# Redesigning a nanobody against ribosomal protein uL10

The starting design was a 114-residue nanobody (VHH), modelled against large ribosomal subunit protein uL10 from Pseudomonadota.

Target sequence: MNREGKAQLVAELNSALQETSVLLVVQYRGMTVAQADKLRNAIREAGGSYRVAKNTLIRRATADTSFSDVDQFLGGPVGIAWGPEPVALAKAVSETAKGVEPLKVIGGVLDGKAIDENGVKALSSLPSREELLAKLLGTMMNPVSGFVRVLNGVPTGFVRVLNGIAEKRQEEAA

Starting design: DVQLQESGGGLVQAGGSLRLSCAASGSLADMGVKGWWRQAPGKEREFVARITLLGGIKLADSVKGRFTISIDSAENTLALQMNRLKPEDTAVYYCFAASYGRYWGQGTQVTVSS

The predicted pose of the binder on its target:
């Protein structure tokens, strides 16, 4: 891919991410064409999109977005799925992975917060927006002991979600 | 299908303000993404602002600090408050919502004169 083609892909992906609330990362290597088509169809039905792209192009496309923390999941060849409906997309990818052995969920970013493989699986089982918000708050309120060890970033993030200062910071950061 | 209807466009002097509103036939709070895009004459449609399902807000760099996006869940409307308007903000402004489908309003003209 030449420099102009790479720049176009980065711009297209960056623009598409403006319509997006969740970005998921999967390991795709080893899938048959039929299995890849099954994944693409499931993602489409969830209102999402799917692409295989080099990690450097994904990093460039996400750097100035709410999805920059995706970088931690970009090891080796990956596919990315993104869309406006976080539960539906997570379910599409996780359910497909149950029947497609080479397909592995690595993690993703939901509304600026990184989520690992277990977080994606948990997201896929939530029935409603209210339960999604409650699950995120419950994770904050019922930590394994490591959550109680306050890092400078973690308490600030939760305070941002829970008060008006957080709303202002989210707007400015966007 | 979700129907979107914009209002509040018009002619305004540079430095002035306008408030755009978008009424929806379905719940905006439950849509995964809702926001505003705009298209100036002879240019491609460009992102302005959006709110996600979890309330995350993003604004384009060109409007940051001047525009504010909000949802009124009780009235089921999406609003764009536009302050300190510039001639470069002249465009048709489109309400947008995305869920399993993508829905666009018909657009409302905003014209900023110098």
């Amino acid at each position: 891919m030449n420099r102009e083609g790479k720049a176009q892909l980065v711009a297209e992906l960056n623009s598409a991410l403006q319509e997006t609330s969740v970005l998921l990362v999967v390991q795709y290597r080893g899938m048959t064409v039929a299995q890849a088509d099954k994944l693409r169809n499931a993602i489409r039905e969830a209102g999402g999109s799917y692409r295989v792209a080099k990690n450097t192009l994904i990093r460039r496309a996400t750097a100035d977005t709410s999805f920059s923390d995706v970088d931690q999941f970009l090891g080796g060849p990956v596919g990315i799925a993104w869309g406006p409906e976080p539960v539906a997309l997570a379910k599409a990818v996780s359910e497909t992975a149950k029947g497609v052995e080479p397909l592995k969920v690595i993690g993703g970013v939901l509304d600026g917060k990184a989520i690992d493989e277990n977080g994606v699986k948990a997201l896929s089982s939530l029935p409603s927006r209210e339960e999604l918000l409650a699950k995120l708050l419950g994770t904050m309120m019922n930590p394994v002991s490591g959550f109680v060890r306050v890092l400078n970033g973690v308490p600030t993030g939760f305070v941002r979600v829970l008060n008006g200062i957080a709303e202002k910071r989210q707007e400015e950061a966007a | 299908d979700v129907q979107l209807q914009e209002s509040g466009g018009g002619l305004v002097q540079a430095g002035g303000s306008l408030r755009l509103s978008c009424a929806a036939s379905g719940s905006l709070a439950d849509m995964g993404v809702k926001g505003w895009w705009r298209q100036a004459p002879g240019k491609e449609r460009e992102f302005v602002a959006r709110i996600t399902l979890l309330g995350g807000i993003k604004l384009a760099d060109s409007v940051k600090g001047r525009f504010t996006i909000s949802i009124d869940s009780a009235e089921n409307t999406l609003a764009l408050q536009m302050n300190r308007l510039k001639p470069e903000d002249t465009a048709v402004y489109y309400c947008f919502a995305a869920s399993y489908g993508r829905y666009w309003g018909q657009g409302t003209q905003v014209t900023v004169s110098s």

Residues are numbered sequentially along each chain, without an antibody numbering scheme. Every structure and binding effect described here was computed, and none was measured.

The binder's framework residues Trp37 and Phe47, together with Phe96 of CDR3, covered the end of a target helix at Gln18 and Glu19. CDR1 lay between target Glu19 and Glu85, while CDR2 reached target Ser21, Pro86, Leu110, Asp111 and Arg129. From CDR3, Ser99 hydrogen-bonded to target Glu85, and Arg102 formed a salt bridge with target Glu19.

Each round changed the best design so far, called the parent, and was judged against it.

## Round 1: p.Tyr100Ile

Binder Tyr100, in CDR3, rested against target Ala46, Glu85 and Ala88 and was changed to isoleucine. The variant's interaction was predicted to keep about the strength of the parent's. Isoleucine retained only the Ala46 contact. Binder Ser99 lost its hydrogen bond to target Glu85, while binder Arg102 met target Pro84, perhaps in compensation. The parent was kept.

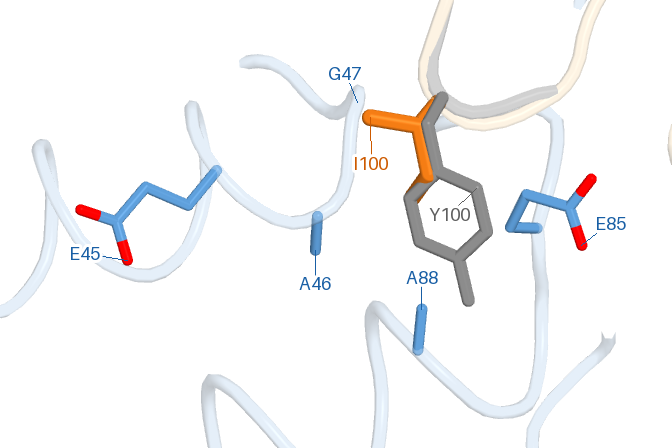
The p.Tyr100Ile site, with the old binder laid onto the new pose, the old side chain gray, the new one orange, and target residues including Ala46, Glu85 and Ala88 blue. Here and below, any dashes link polar atoms that lie close in one sampled model; the text goes by what most predictions agree on, which may be fewer bonds.

## Round 2: p.Ala98Ile

Binder Ala98, a small CDR3 residue touching target Pro84, became isoleucine. Were this change made, recognition of the target was expected to deteriorate sharply. The variant could not be placed reliably, so its contacts were unknown. A greasy, beta-branched side chain may have fitted poorly between target Pro84 and Glu19. The change was discarded.

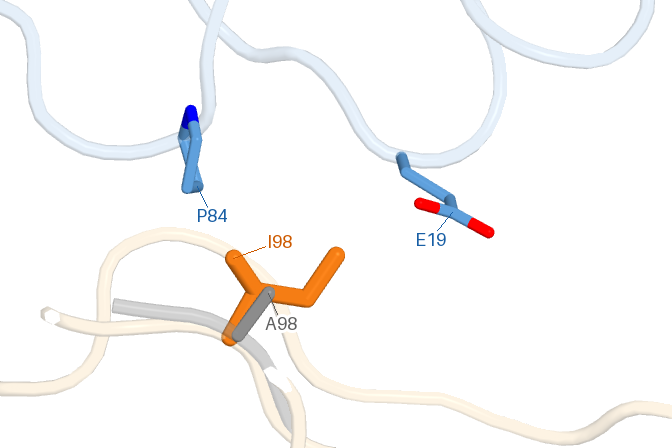
The p.Ala98Ile variant laid onto the parent's pose, beside target Glu19 and Pro84.

## Round 3: p.Tyr100Leu

Leucine next replaced the binder's Tyr100 ring beside target Ala46, Glu85 and Ala88. This gave a binder likely, by computation, to be on par with the parent. Like isoleucine, leucine held only Ala46, and the bond from binder Ser99 to target Glu85 disappeared. The ring's wider contacts apparently contributed little. Tyrosine stayed.

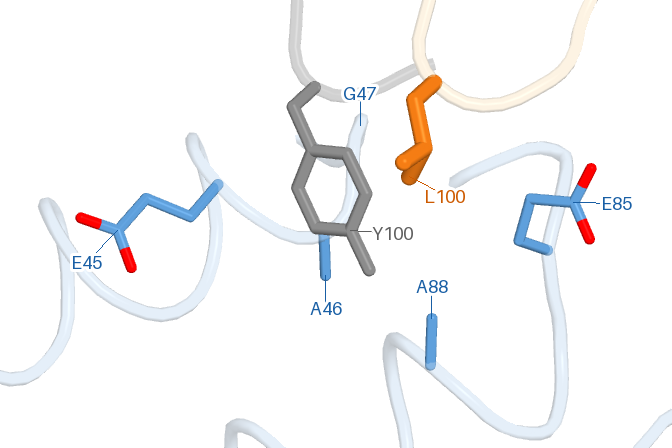
The p.Tyr100Leu change near target Ala46, Glu85 and Ala88.

## Round 4: p.Val33Thr

Binder Val33, in CDR1, nestled among target Glu19, Thr20 and Pro84. With threonine installed, the design was predicted to prove an inferior binder. Threonine kept these contacts and added a hydrogen bond to the backbone of target Glu19. Because the two side chains are similar in shape, a likely explanation is that the bond did not repay the cost of stripping water from the hydroxyl. Valine was retained.

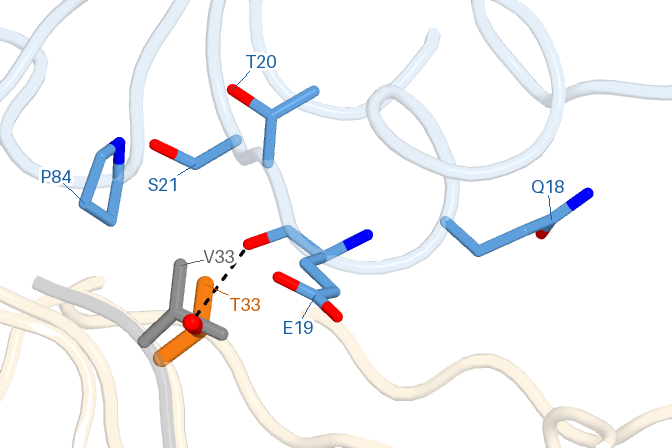
The p.Val33Thr change among target Glu19, Thr20 and Pro84.

## Round 5: p.Tyr100Arg

Binder Tyr100, still against target Ala46, Glu85 and Ala88, was changed to positively charged arginine. The modelled interaction roughly matched the parent's in strength. Arginine only grazed this patch, forming no salt bridge with target Glu45 or Glu85. Elsewhere, binder Asp30 gained a salt bridge to target Arg129 and binder Ser99 lost its hydrogen bond, effects that may have cancelled. The parent stood.

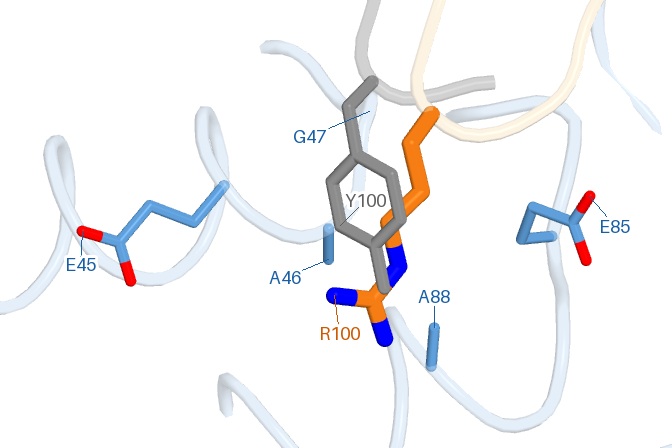
The p.Tyr100Arg change near target Glu45, Ala46 and Glu85.

## Round 6: p.Leu53Met

Binder Leu53, in CDR2, lay against target Pro86 and Arg129 and became methionine. With this change, recognition of the target was expected to improve. Methionine touched the same partners, and the backbone of binder Ala29 gained a hydrogen bond to target Arg129. The flexible, unbranched side chain may have let that arginine settle more favorably. This variant became the parent.

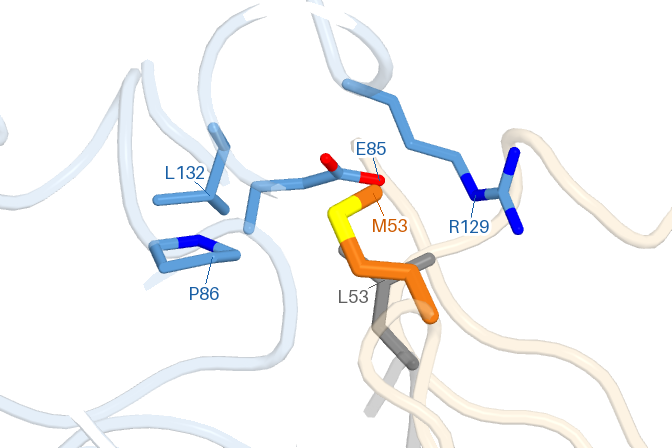
The p.Leu53Met change beside target Pro86 and Arg129.

## Round 7: p.Leu54Phe

The binder's neighboring CDR2 residue, Leu54, touched target Leu110 and Asp111. Phenylalanine here gave what was predicted to be a poorer binder than the parent. The ring contacted target Pro86, Leu110 and Phe158, but the bond between binder Ala29 and target Arg129 was lost. In this parent's pose, accommodating the ring may have cost more than its hydrophobic contacts returned. The change was not carried forward.

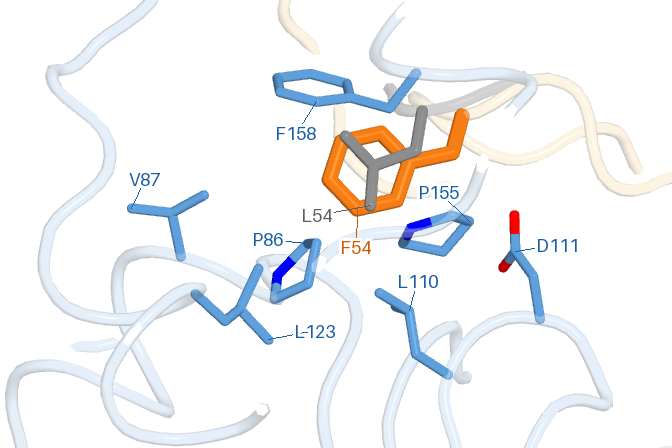
The p.Leu54Phe change near target Pro86, Leu110 and Phe158.

## Round 8: p.Met31Asn

Binder Met31, in CDR1, made only glancing contact with target Glu85. With asparagine in its place, the design was computed to be a far inferior binder. Asparagine brushed Glu85 just as lightly, so the contacts did not explain the result. Methionine may have supported the loop's shape, and it was retained.

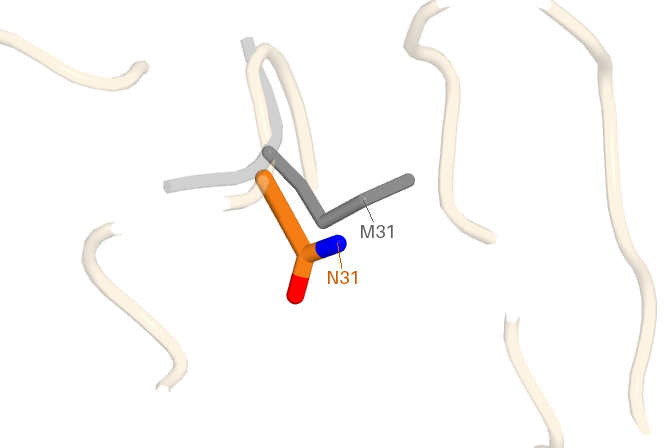
The p.Met31Asn site, with the old binder laid onto the new pose and no target residue close enough to draw.

## Round 9: p.Met53Tyr, p.Lys58Phe and p.Ala98Asn

Three binder positions changed together. In CDR2, Met53, against target Pro86 and Arg129, became tyrosine, and Lys58, hydrogen-bonded to the backbone of target Asp64, became phenylalanine. In CDR3, Ala98, against target Pro84, became asparagine. The variant's interaction was predicted to gain strength over the parent's.

The binder shifted on the target. Its Tyr53 kept methionine's partners and hydrogen-bonded to the backbone of target Arg129, while its Phe58 lay against target Ser66 and Asp111. Binder Asn98 still touched target Pro84 and bonded to the backbone of target Glu19, which an isoleucine side chain could not have done.

Binder Arg50 also gained packing and hydrogen bonds at target Gln18, whereas binder Leu54 and Tyr100 left target Asp111 and Ala88, respectively. The new polar contacts plausibly helped, but no single change could be credited. All three were carried forward.

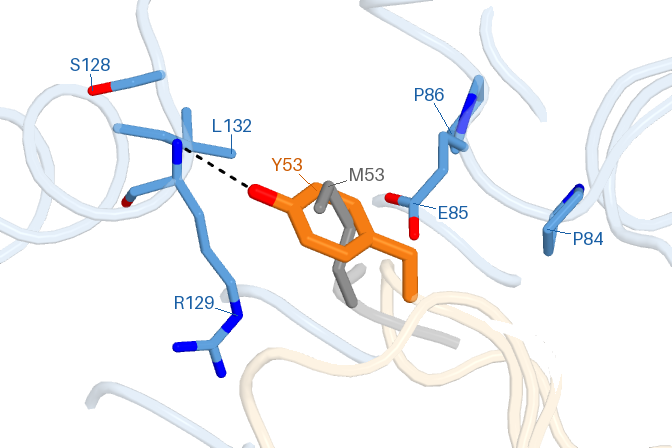
The p.Met53Tyr change beside target Glu85, Pro86 and Arg129.

## Round 10: p.Leu54Phe

Binder Leu54, now touching target Pro86, Leu110 and Phe158, was again changed to phenylalanine. On this parent, recognition of the target was predicted to improve. The ring kept those partners and reached target Leu123, Leu126, Val154 and Pro155, occupying a hydrophobic pocket.

Binder Tyr53 lost its bond to target Arg129 but gained one from its own backbone to target Ser21. Binder Arg50 lost its bond to the backbone of target Gln18, and a like-charge approach between binder Asp30 and target Glu130 disappeared. The shifted pose had probably aligned position 54 with the pocket, which would explain why the same change fared differently in round 7. This variant became the parent.

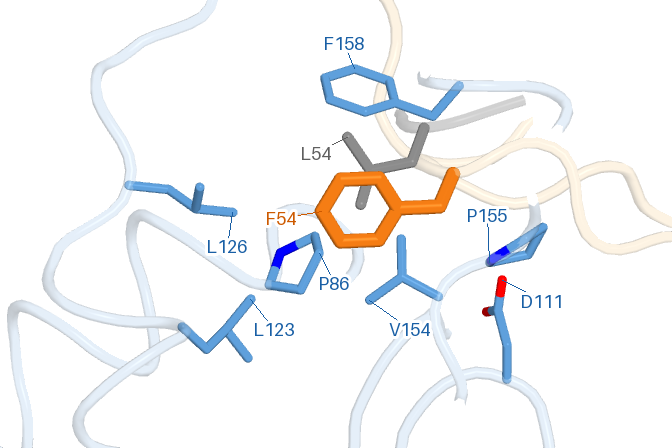
The p.Leu54Phe change among target Pro86, Leu123, Leu126, Val154, Pro155 and Phe158.

## Round 11: p.Tyr100Phe

Binder Tyr100 now lay along target Ala46, Gly47 and Glu85. With phenylalanine installed, the design was expected to prove a roughly equivalent binder. The ring preserved these contacts and added target Ala88, suggesting that the hydroxyl was dispensable. The parent was kept.

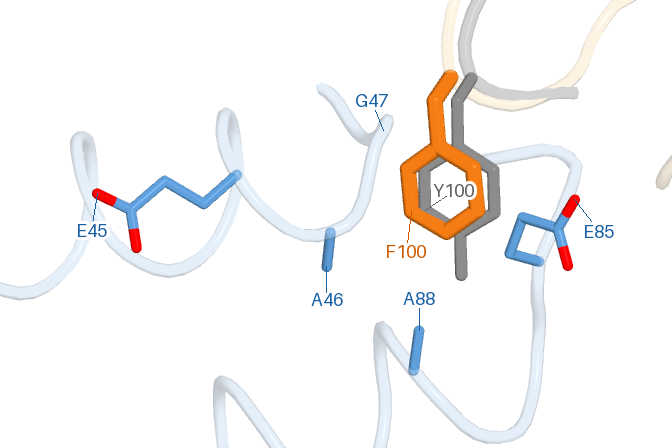
The p.Tyr100Phe change beside target Ala46, Gly47, Glu85 and Ala88.

## Round 12: p.Tyr100Lys

Lysine replaced binder Tyr100 at the same target patch of Ala46, Gly47 and Glu85. The computed interaction stayed near the parent's strength. Lysine merely skimmed target Glu45, Gly47 and Glu85. Binder Gly32 lost its backbone bond to target Glu85, and binder Phe54 lost touch with target Leu126 and Pro155, without evident cost. As with arginine, the charge may have remained too solvated to help. Tyrosine stayed.

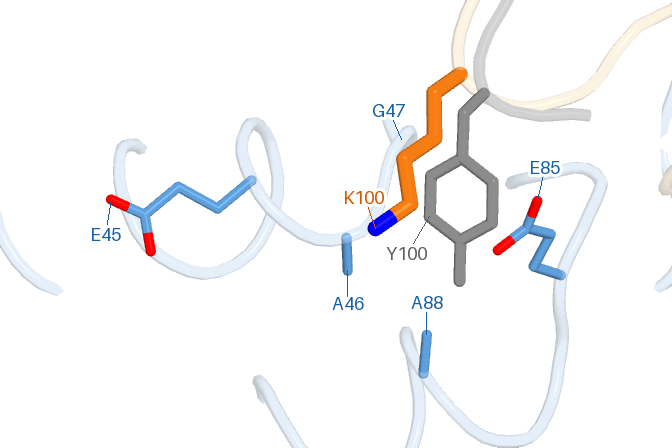
The p.Tyr100Lys change near target Glu45, Gly47 and Glu85.

## Round 13: p.Arg50Pro, p.Gly56Thr and p.Ser99Thr

In the binder's CDR2, Arg50 hydrogen-bonded to target Gln18, Ser66 and the Thr20 backbone, and Gly56 bonded through its backbone to target Asp111. In CDR3, Ser99 bonded to target Glu85. Were the first changed to proline and the others to threonine, recognition was expected to deteriorate severely.

No dependable arrangement of the complex emerged. Proline cannot supply arginine's hydrogen bonds, and threonine restricts backbone shapes open to glycine, so CDR2 may have been disrupted. The individual effects could not be separated, and all three changes were dropped.

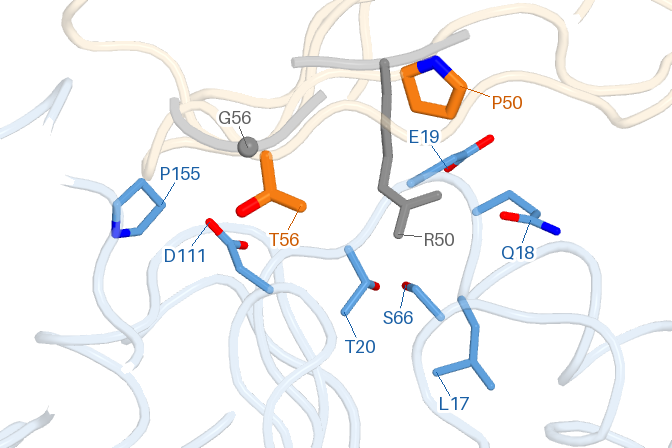
The p.Arg50Pro and p.Gly56Thr changes laid onto the parent's pose, near target Gln18, Thr20, Ser66 and Asp111.

## Round 14: p.Arg50Ile, p.Tyr53Arg and p.Phe54Tyr

Binder Arg50, bonded to target Gln18, Thr20 and Ser66, became isoleucine. Binder Tyr53, against target Glu85, Pro86, Val87 and Phe158, became arginine, and binder Phe54, in the hydrophobic pocket, became tyrosine. The prediction was a far poorer binder than the parent.

Its position on the target was too uncertain to assign contacts. The changes removed a hydrogen-bond donor from polar surroundings and brought a charge and a hydroxyl toward largely nonpolar ones, any of which might have been responsible. None was kept.

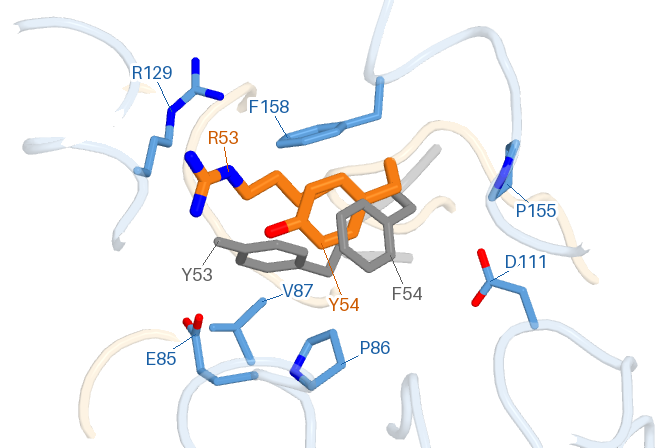
The p.Phe54Tyr and p.Tyr53Arg changes laid onto the parent's pose, near target Pro86, Val87, Arg129 and Phe158.

## Round 15: p.Val33Met, p.Phe54Tyr and p.Phe58Gln

Methionine replaced binder Val33, which sat among target Glu19, Thr20, Ser21 and Pro84. Tyrosine replaced binder Phe54 in the pocket, and glutamine replaced binder Phe58 beside target Ser66 and Asp111. With these installed, the design was predicted to prove a greatly inferior binder.

Again, the complex could not be modelled with confidence. Crowding at position 33, a buried hydroxyl at 54 or lost packing at 58 could each have contributed. Although p.Phe54Tyr was shared with round 14, it was never tested alone. The parent stood.

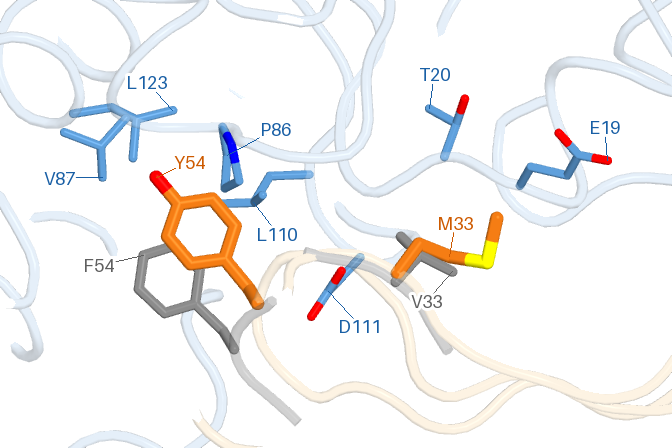
The p.Phe54Tyr and p.Val33Met changes laid onto the parent's pose, near target Glu19, Thr20, Pro86 and Leu110.

## Round 16: p.Tyr100Leu

Binder Tyr100, against target Ala46, Gly47 and Glu85, was changed to leucine in the current parent. The interaction was predicted to keep approximately its strength. Leucine made only faint contact there, binder Gly32 lost its bond to target Glu85, and binder Phe54 drew away from target Pro155. Position 100 again appeared to carry little of the interface. The parent was retained.

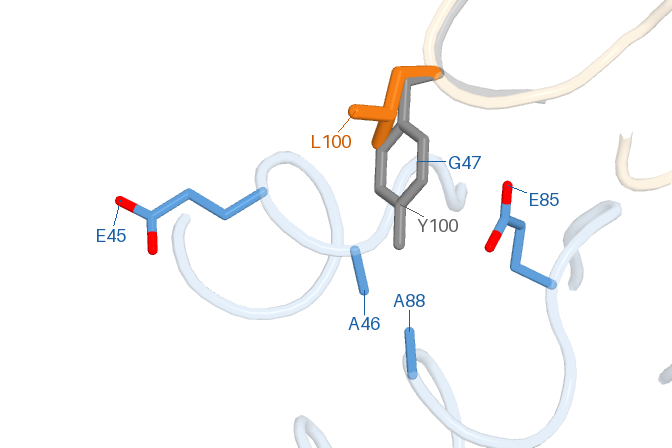
The p.Tyr100Leu change near target Glu45, Ala46, Gly47 and Glu85.

## The final design: p.Leu53Tyr, p.Leu54Phe, p.Lys58Phe and p.Ala98Asn

The best design overall came from round 10. It was predicted to be a far better binder than the starting design, and its interface was modelled with confidence.

Final sequence: DVQLQESGGGLVQAGGSLRLSCAASGSLADMGVKGWWRQAPGKEREFVARITYFGGIFLADSVKGRFTISIDSAENTLALQMNRLKPEDTAVYYCFANSYGRYWGQGTQVTVSS

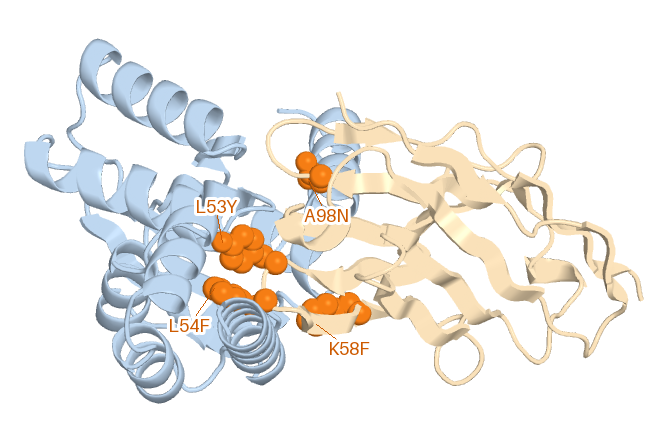
The whole final complex, with the target pale blue, the binder pale orange, and side chains that differ from the start shown as orange spheres.

## What this target wants from a binder

The predictions favored a CDR2 with phenylalanine at 54, in the target pocket lined by Pro86, Leu110, Leu123, Leu126, Val154, Pro155 and Phe158. That ring helped only after binder Tyr53, Phe58 and Asn98 had arrived, so the four are best treated as a set: three aromatic side chains for packing and a small amide to bond with the target's backbone.

Around target Gln18 and Glu19, the favored design supplied hydrogen bonds from Arg50, salt bridges from Arg45 and Arg102, and aromatic cover from Trp37, Phe47 and Phe96. Its Thr52 and Gly56 bonded to target Asp111, and its Gly32 and Ser99 to target Glu85, although none of these binder positions was changed alone. Compact, nonpolar valine suited binder position 33, while position 100 accepted aromatic, aliphatic and basic side chains without clear gain.

The predictions argued against threonine at binder position 33, isoleucine at 98, and asparagine in place of Met31, despite that residue's slight contact. They also disfavored every combination that removed binder Arg50 or put tyrosine at 54.